# Reading an antibody interface, mutation by mutation

Our target is a DUF2007 domain-containing protein from Saprospiraceae.

Target sequence: MEGWKKIMTIKDNYLAELKRVFLSKNGIDAMLMSKSQESIKFSLNGIDLYVREGQFEIASILLFENEED

Starting antibody Fv, with VH and VL each numbered sequentially: VH: EVQLLESGGGLVQPGGSLRLSCAASGFTLTTALMSWVRQAPGKGLEWVSSISLGEGTTYYADSVKGRFTISRDNSKNTLYLQMNSLRAEDTAVYYCARLNPTSKRSTIVEFVWGQGTTVTVSS VL: QAVLTQPASLSASPGASASLTCTLRSGFSLGGYDFYWYQQKPGSPPQYLLRYGSDSNKQQGSGVPSRFSGSKDASANAGILLISGLQSEDEADYYCMIFHNSRLVFGGGTKLTVL

The predicted pose of the binder on its target:
């Protein structure tokens, strides 16, 4: 995906949406992309969280701080 | 308050080695993206190397790859740059720099610079 | 070909405005990058001024006067640092920077002279 960089893969849909909203609230463009084709395999393949190429470093810091709090 | 203090610069002959240190206070190194940025006399800023927060993935400019090694000692809260096979073009002031949020709940992210340490590579 | 291009020098009068450009190389999407700006005076390390991604994603450095502001010029594929109400102490070198591919990419710097 041109101009976007995968920052992490998240197994839980609810957690993925929380991280996307958190980034958006902090002015970071973020996008979720499902790897799965079927809902049953969804948790095995996970959800990819993408951010803009030039915001990857800020996004990484914000997500790390939020996890380590 | 966040502070970065570089040391270890000096005069060295081509082919020699030096290790630069950057003592950090006011934050924990593993929570920040740490970088070395250099500036040759009369020239602009040039990125040298970075070490990521957390597990510490390292990145290098092509001009130094294979010769320089970035590392950190978390027990001393100190960032290092090991410089081997030094060349005249490595002559510069070397700055330690930190990218980290100023607050846990904001996008206020500042690039904090150290004072710099001078490396001169000359016969 | 440089990723970020800045003019080598710029002159402006006290009280006027200076518009410092930082042009992304063709093929880089302006909307995907936050622009970081630094001021450097002789003999001193660089000082962080501000970051600009968009009007809703920007940040002023601590103690940096509001007469320093960032923007983007889509037609020029460039980040812009605007300095209004120029003062003699604004005479300095100014660098822009972006993060790209886990690297810090600096422009070549602009020497601002206040005459």
């Amino acid at each position: 995906m041109e101009g976007w960089k995968k920052i992490m893969t998240i197994k839980d849909n609810y957690l993925a949406e929380l991280k996307r909203v958190f980034l958006s609230k902090n002015g970071i463009d973020a996008m979720l992309m499902s790897k799965s084709q079927e809902s049953i395999k969804f948790s095995l393949n996970g959800i990819d969280l993408y951010v803009r190429e030039g915001q990857f470093e800020i996004a990484s810091i914000l997500l790390f701080e939020n996890e380590e709090d | 308050e966040v502070q970065l203090l570089e040391s270890g610069g000096g005069l060295v002959q081509p082919g020699g080695s030096l290790r630069l240190s950057c003592a950090a206070s006011g934050f924990t190194l593993t929570t920040a993206l740490m970088s070395w940025v250099r500036q040759a006399p009369g020239k602009g800023l040039e990125w040298v190397s970075s070490i990521s927060l957390g597990e510490g993935t390292t990145y290098y400019a092509d001009s130094v790859k294979g010769r320089f090694t970035i590392s950190r000692d978390n027990s001393k809260n100190t960032l290092y740059l090991q410089m081997n096979s030094l060349r005249a073009e490595d002559t510069a002031v070397y700055y330690c720099a930190r990218l980290n949020p100023t607050s846990k709940r904001s996008t206020i992210v500042e690039f904090v610079w150290g004072q710099g340490t001078t490396v001169t590579v000359s016969s | 070909q440089a990723v970020l291009t800045q003019p080598a020098s710029l002159s402006a009068s006290p009280g006027a405005s200076a518009s410092l450009t930082c042009t992304l190389r063709s093929g880089f999407s302006l909307g995907g990058y936050d622009f970081y700006w630094y001021q450097q005076k002789p003999g001193s390390p660089p000082q962080y001024l501000l970051r600009y991604g968009s009007d809703s994603n920007k940040q002023q450095g601590s103690g940096v006067p509001s007469r320093f502001s960032g923007s983007k010029d889509a037609s020029a594929n460039a980040g812009i640092l605007l300095i209004s109400g120029l003062q003699s102490e604004d005479e300095a070198d100014y660098y822009c920077m972006i993060f790209h591919n886990s690297r810090l990419v600096f422009g070549g710097g602009t020497k601002l002279t206040v005459l």

None of these binders has been made or tested; every structure and outcome is a prediction.

## Trial 1: VL D34S

Let's begin in CDR-L1 with VL D34S, where the original aspartate hydrogen-bonds to target Gln55. The prediction suggests far poorer binding, so the starting design remains our parent, the best design so far.

The variant cannot be placed reliably on the target. Serine is shorter and uncharged, and plausibly fails to reach the glutamine's amide.

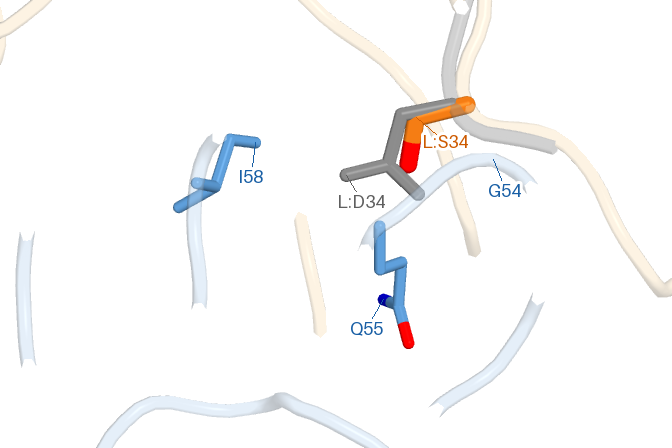
VL D34S is overlaid on the parent's pose near target Gly54, Gln55 and Ile58, with the old side chain gray, the new one orange and target residues blue. In every panel, a dashed line is a polar contact in that particular model; the description keeps to bonds found in a majority of the models.

## Trial 2: VL S102V

In CDR-L3, VL S102V replaces a serine that hydrogen-bonds to target Lys5. As for this variant, it is predicted to bind far more loosely, and we keep the parent.

No dependable binding arrangement emerges. Valine has no hydroxyl, and its branched, greasy side chain probably suits this charged patch poorly.

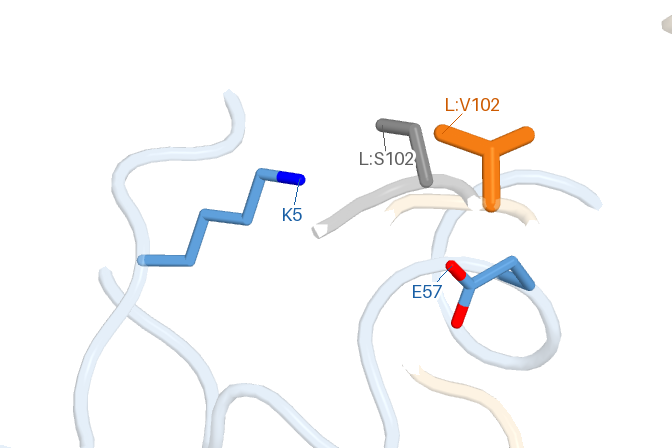
VL S102V is shown with target Lys5 and Glu57.

## Trial 3: VL G32S

VL G32S adds a side chain to a CDR-L1 glycine whose backbone hydrogen-bonds to that of target Gly54. This is likely an improvement in predicted binding, and it becomes the parent.

The serine keeps that bond and adds one to the backbone of target Gly3. VL Tyr33 gains a hydrogen bond to target Glu53 as VL His100 and Asn101 lose their contacts there, and VL Phe99 replaces VL Arg51 against target Ile58. A better-anchored CDR-L1 may explain the gain.

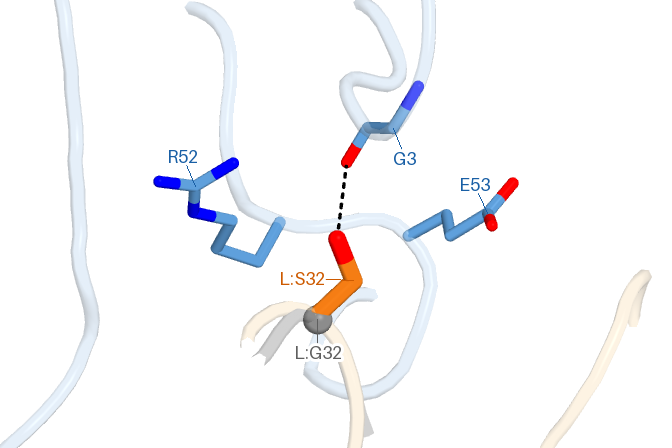
VL G32S is shown with target Gly3, Arg52 and Glu53.

## Trial 4: VH L53E + VL D34G

Now take a pair, VH L53E + VL D34G. The CDR-H2 leucine rests against target Ile61 and Phe64, while the aspartate presses on target Gln55 and hydrogen-bonds to it. The computed effect on binding is strongly negative, so neither mutation stays.

We have no trustworthy pose to inspect. Placing a charge against a hydrophobic helix face could be costly, as could removing the aspartate, but we cannot divide the blame.

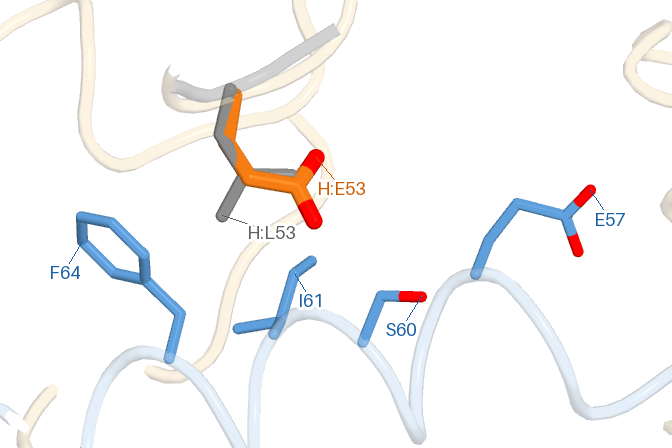
VH L53E is overlaid on the parent's pose beside target Glu57, Ser60, Ile61 and Phe64.

## Trial 5: VL S32Y + VL Y33H

VL S32Y + VL Y33H changes two CDR-L1 neighbors. The serine bonds to the backbones of target Gly3 and Gly54; the tyrosine lies against target Glu53 and Gly54, hydrogen-bonding to the glutamate. If tested, this pair is expected to come out far behind the parent, which we retain.

VL Tyr32 keeps the backbone bond to target Gly54 and leans on Gly3 and Arg52, without bonding to Gly3. VL His33 holds target Glu53 but no longer covers Gly54, and CDR-L3 contacts rearrange. Either added bulk at the first position or a smaller ring at the second could be responsible.

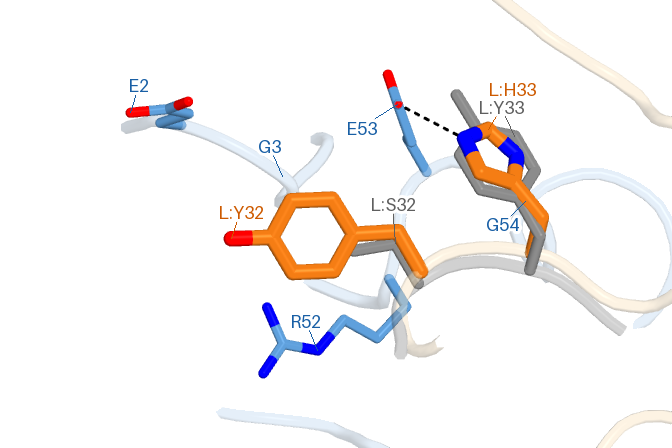
VL S32Y + VL Y33H is shown with target Gly3, Arg52, Glu53 and Gly54.

## Trial 6: VH K104P

Over in CDR-H3, VH K104P replaces a lysine that forms a salt bridge with target Asp69. Versus the parent, it is predicted to bind worse, so the lysine stays.

Proline finds no lasting contact with the target. Losing the charge pair is the simplest interpretation.

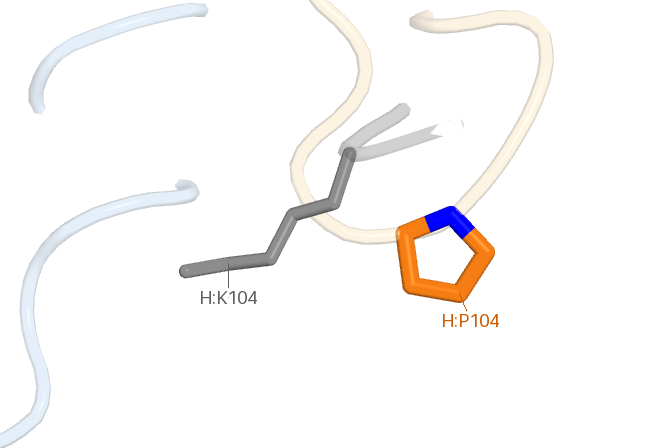
VH K104P is shown with the parent overlaid on the variant's pose and no target residue near enough to draw.

## Trial 7: VL N101Y

VL N101Y enlarges a CDR-L3 asparagine that only brushes target Lys5 and Glu57. The calculation suggests much poorer binding, and we set it aside.

The tyrosine grazes target Glu53, and VL Ser102 gains a hydrogen bond to target Glu57. Those contacts don't explain the loss; perhaps the loop's shape depends on a compact residue here.

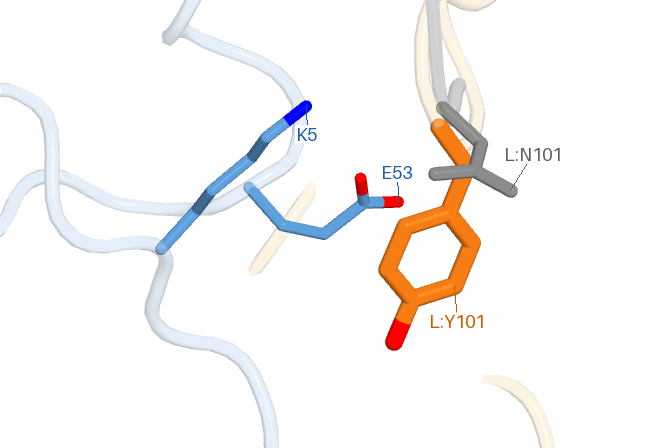
VL N101Y is shown with target Lys5 and Glu53.

## Trial 8: VL F99R

Staying in CDR-L3, VL F99R replaces a ring that sits against target Glu57 and Ile58. On this binder, the mutation is predicted to loosen binding greatly, so the parent stands.

The model settles on no convincing pose. You might expect arginine to pair with the glutamate, but burying its charge beside the isoleucine may cost more than that pairing returns.

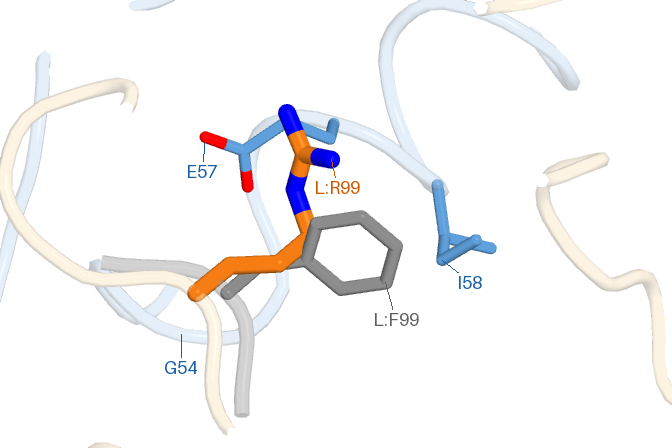
VL F99R is overlaid on the parent's pose near target Gly54, Glu57 and Ile58.

## Trial 9: VL G31R + VL Y36F

Back in CDR-L1, consider VL G31R + VL Y36F. The glycine scarcely meets target Arg52, and the tyrosine scarcely meets target Ile58. By prediction, the pair is likely an improvement, and both mutations enter the parent.

VL Arg31 lies against target Arg52 despite their like charges, and VL Phe36 settles onto target Ile58. VH Thr107 gains contact with target Phe22, and VH Val109 with target Ile61 and Leu62, while VL Tyr33, Phe99 and Ser102 each lose an interaction. Closer hydrophobic packing may be the benefit, though this trial isolates neither mutation.

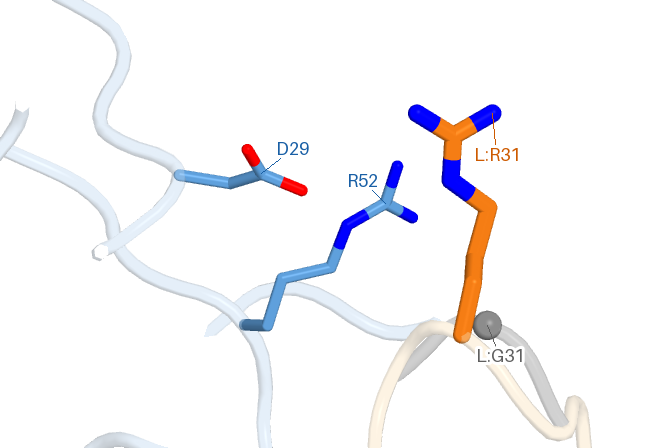
VL G31R is shown with target Asp29 and Arg52.

## Trial 10: VH T107P

VH T107P alters a CDR-H3 threonine nestled against target Phe22, Asn26 and Leu62. The predicted effect on binding is negative, so we keep threonine.

Proline retains only the contact with target Asn26. Its rigid ring probably fits the two hydrophobic partners less well.

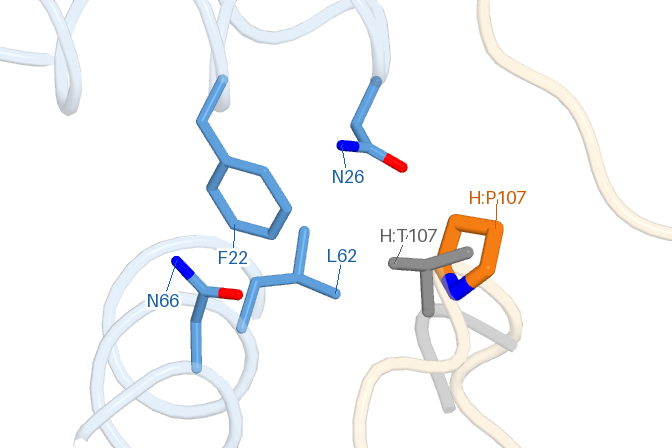
VH T107P is shown with target Phe22, Asn26, Leu62 and Asn66.

## Trial 11: VH S106L

Next door, VH S106L replaces a serine in faint contact with target Glu65. In a test, we would expect it to finish far behind the parent, and it is dropped.

Leucine merely skims target Asn26, while VH Thr107 loses target Phe22 and VH Val109 loses target Leu62. The larger side chain seems to disturb its neighbors' packing while adding little of its own.

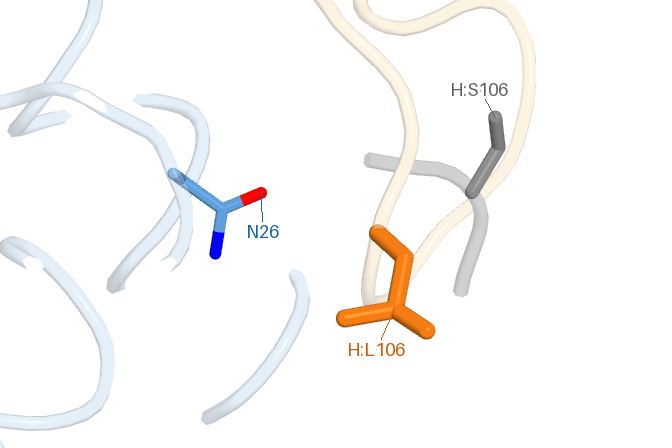
VH S106L is shown near target Asn26, with the parent overlaid on the variant's pose.

## Trial 12: VL Y33N

VL Y33N exchanges the CDR-L1 ring lying over target Glu53 and Gly54 for a small amide. Versus the parent, it binds far worse in the prediction, so tyrosine remains.

Asparagine hardly reaches target Gly54. Glycine leaves the backbone exposed, and a broad ring probably covers it best. Recall that histidine here also loses that contact.

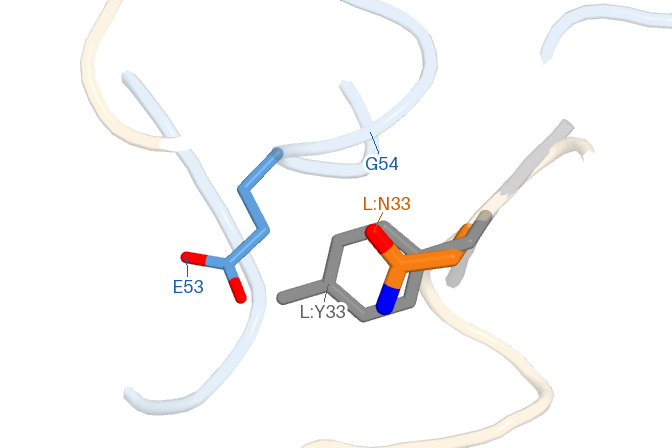
VL Y33N is shown with target Glu53 and Gly54.

## Trial 13: VH N100G

VH N100G removes a CDR-H3 side chain that only grazes target Ile61. The prediction suggests better binding, and this becomes our parent.

Glycine's own contact is just as slight, but VH Leu99 now meets target Glu57, and VH Ser106 gains a backbone hydrogen bond with target Asn66. Glycine's conformational freedom may let the loop settle along the helix.

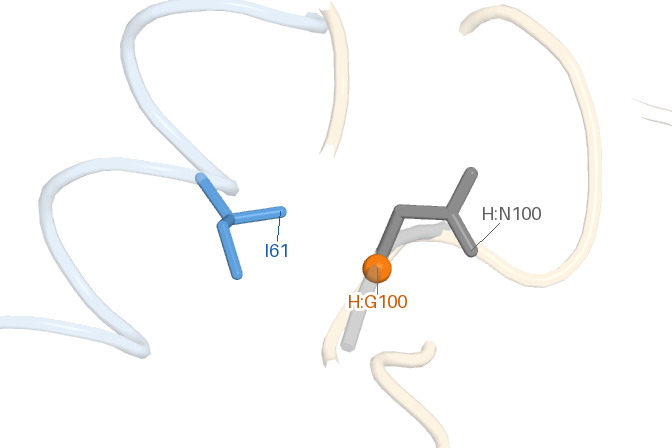
VH N100G is shown with target Ile61.

## Trial 14: VH K104P

We return to VH K104P, in a parent where the lysine just brushes target Glu65. On this binder, predicted binding is about the same with either residue, and we leave lysine in place.

Proline makes the same glancing contact. Unlike in trial 6, there is no salt bridge to lose, which probably explains why one mutation gives two different outcomes.

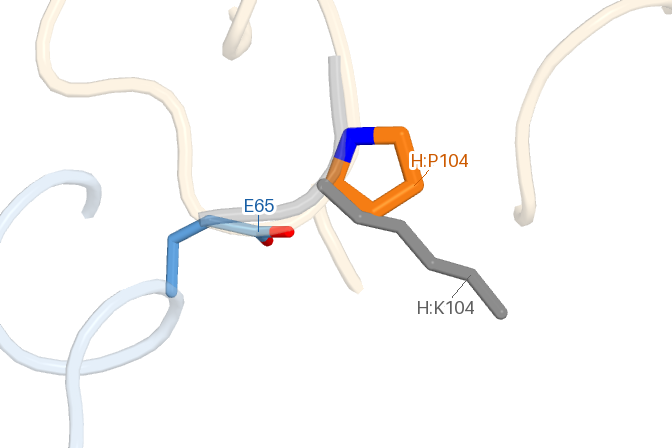
VH K104P is shown with target Glu65.

## Trial 15: VH R105T + VL R51L

VH R105T + VL R51L replaces two arginines. The first, in CDR-H3, has a backbone hydrogen bond with target Glu65; the second, in the framework, rests on target Ile58. For predicted binding this is likely a wash, and the parent is unchanged.

Both new residues barely reach those partners, and three other CDR-H3 contacts disappear. However, VH Thr107 gains a hydrogen bond to target Asn26, and VL Asp34 fits closer against target Gln55. The gains may offset the losses.

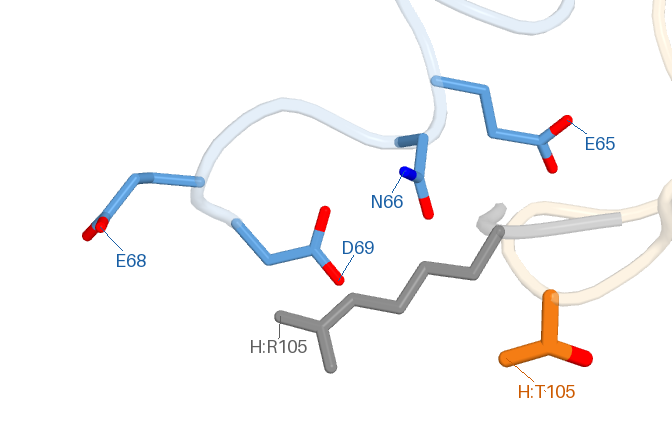
VH R105T is shown with target Glu65, Asn66, Glu68 and Asp69.

## Trial 16: VL R31S

VL R31S shortens the CDR-L1 arginine, which now forms a salt bridge with target Asp29 while lying against target Arg52. The computed effect on binding is roughly neutral, so arginine stays.

Serine keeps only a faint contact with target Arg52. Attraction and repulsion vanish together and may cancel. This hints, without proving it, that VL Y36F matters more in trial 9.

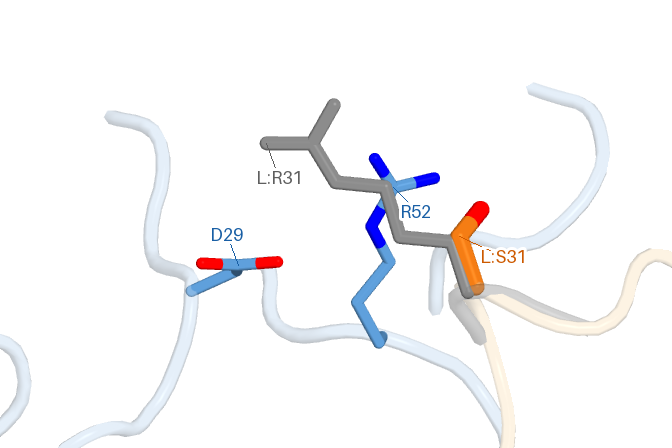
VL R31S is shown with target Asp29 and Arg52.

## Trial 17: VL R31Y + VL F99L

VL R31Y + VL F99L changes that same arginine, beside target Asp29 and Arg52, and the CDR-L3 phenylalanine on target Glu57. If tested, the pair is expected to come out about level with the parent, and we don't carry it forward.

The tyrosine only skims target Arg52, while the leucine preserves the packing on target Glu57. Elsewhere, VL Tyr33 and Ser102 gain hydrogen bonds as some packing is lost. In this pairing at least, a nonpolar side chain seems sufficient at VL position 99.

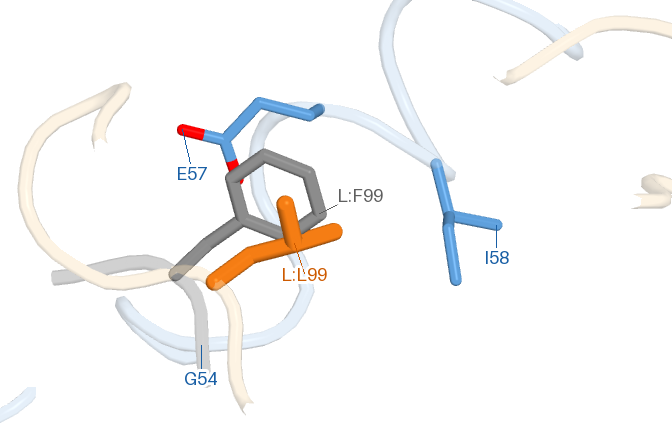
VL F99L is shown with target Gly54, Glu57 and Ile58.

## Trial 18: VL N57Y

In CDR-L2, VL N57Y replaces an asparagine resting on target Gly27. Versus the parent, it is predicted to bind about equally well, so we keep asparagine.

Tyrosine rests on the same glycine. VH Thr107 gains a hydrogen bond to target Asn26 and VL Asp34 closes on target Gln55, while VL Ser32 leaves target Arg52. This spot apparently has room for either side chain.

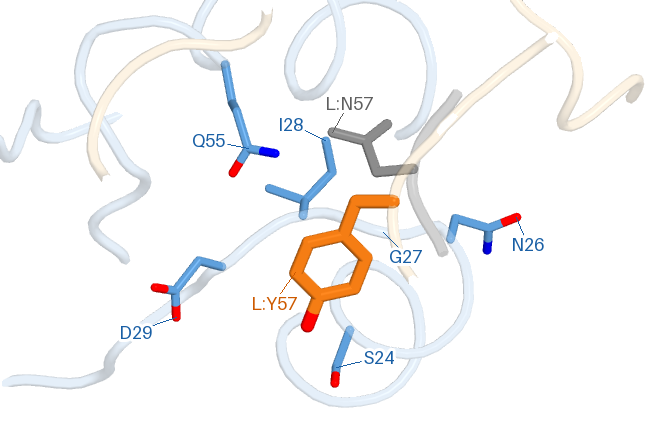
VL N57Y is shown with target Asn26, Gly27, Ile28, Asp29 and Gln55.

## The best design and what this target wants

The best design is the one from trial 13, carrying VH N100G + VL G31R + VL G32S + VL Y36F. It is predicted to bind far better than the start, with a confidently modelled interface.

Its sequence: VH: EVQLLESGGGLVQPGGSLRLSCAASGFTLTTALMSWVRQAPGKGLEWVSSISLGEGTTYYADSVKGRFTISRDNSKNTLYLQMNSLRAEDTAVYYCARLGPTSKRSTIVEFVWGQGTTVTVSS VL: QAVLTQPASLSASPGASASLTCTLRSGFSLRSYDFFWYQQKPGSPPQYLLRYGSDSNKQQGSGVPSRFSGSKDASANAGILLISGLQSEDEADYYCMIFHNSRLVFGGGTKLTVL

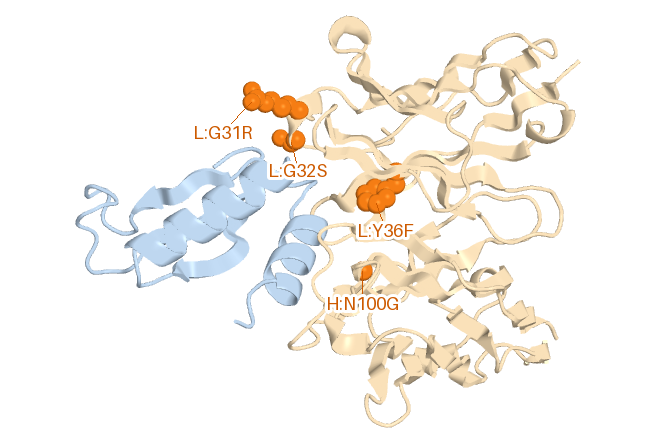
The whole final complex shows the target in pale blue and the binder in pale orange, with side chains that differ from the start as orange spheres.

So what do the predictions favor? First, nonpolar cover for the target helix bearing Ile58, Ile61, Leu62 and Phe64, supplied by VH Leu53, Leu99, Pro101 and Val109 together with VL Phe36. In CDR-H3, they prefer flexible VH Gly100, small VH Ser106, and VH Thr107 against target Phe22 and Asn26.

Second, they favor a close fit to the target's Glu53 to Gln55 loop: small VL Ser32 bonding to its backbone, aromatic VL Tyr33 lying across it, and VL Asp34 hydrogen-bonding to the glutamine. Nearby, they prefer compact, polar VL Asn101 and Ser102 facing target Glu53 and Lys5, and a nonpolar residue at VL position 99.

There appears to be latitude at VL positions 31 and 57, and at VH position 104 when it has no salt bridge to lose. What the predictions discourage is shrinking VL Tyr33 or Asp34, putting charge against the hydrophobic helix face, placing proline at VH position 107, or swapping VH Ser106, VL Asn101 or VL Ser102 for something bulkier and greasier.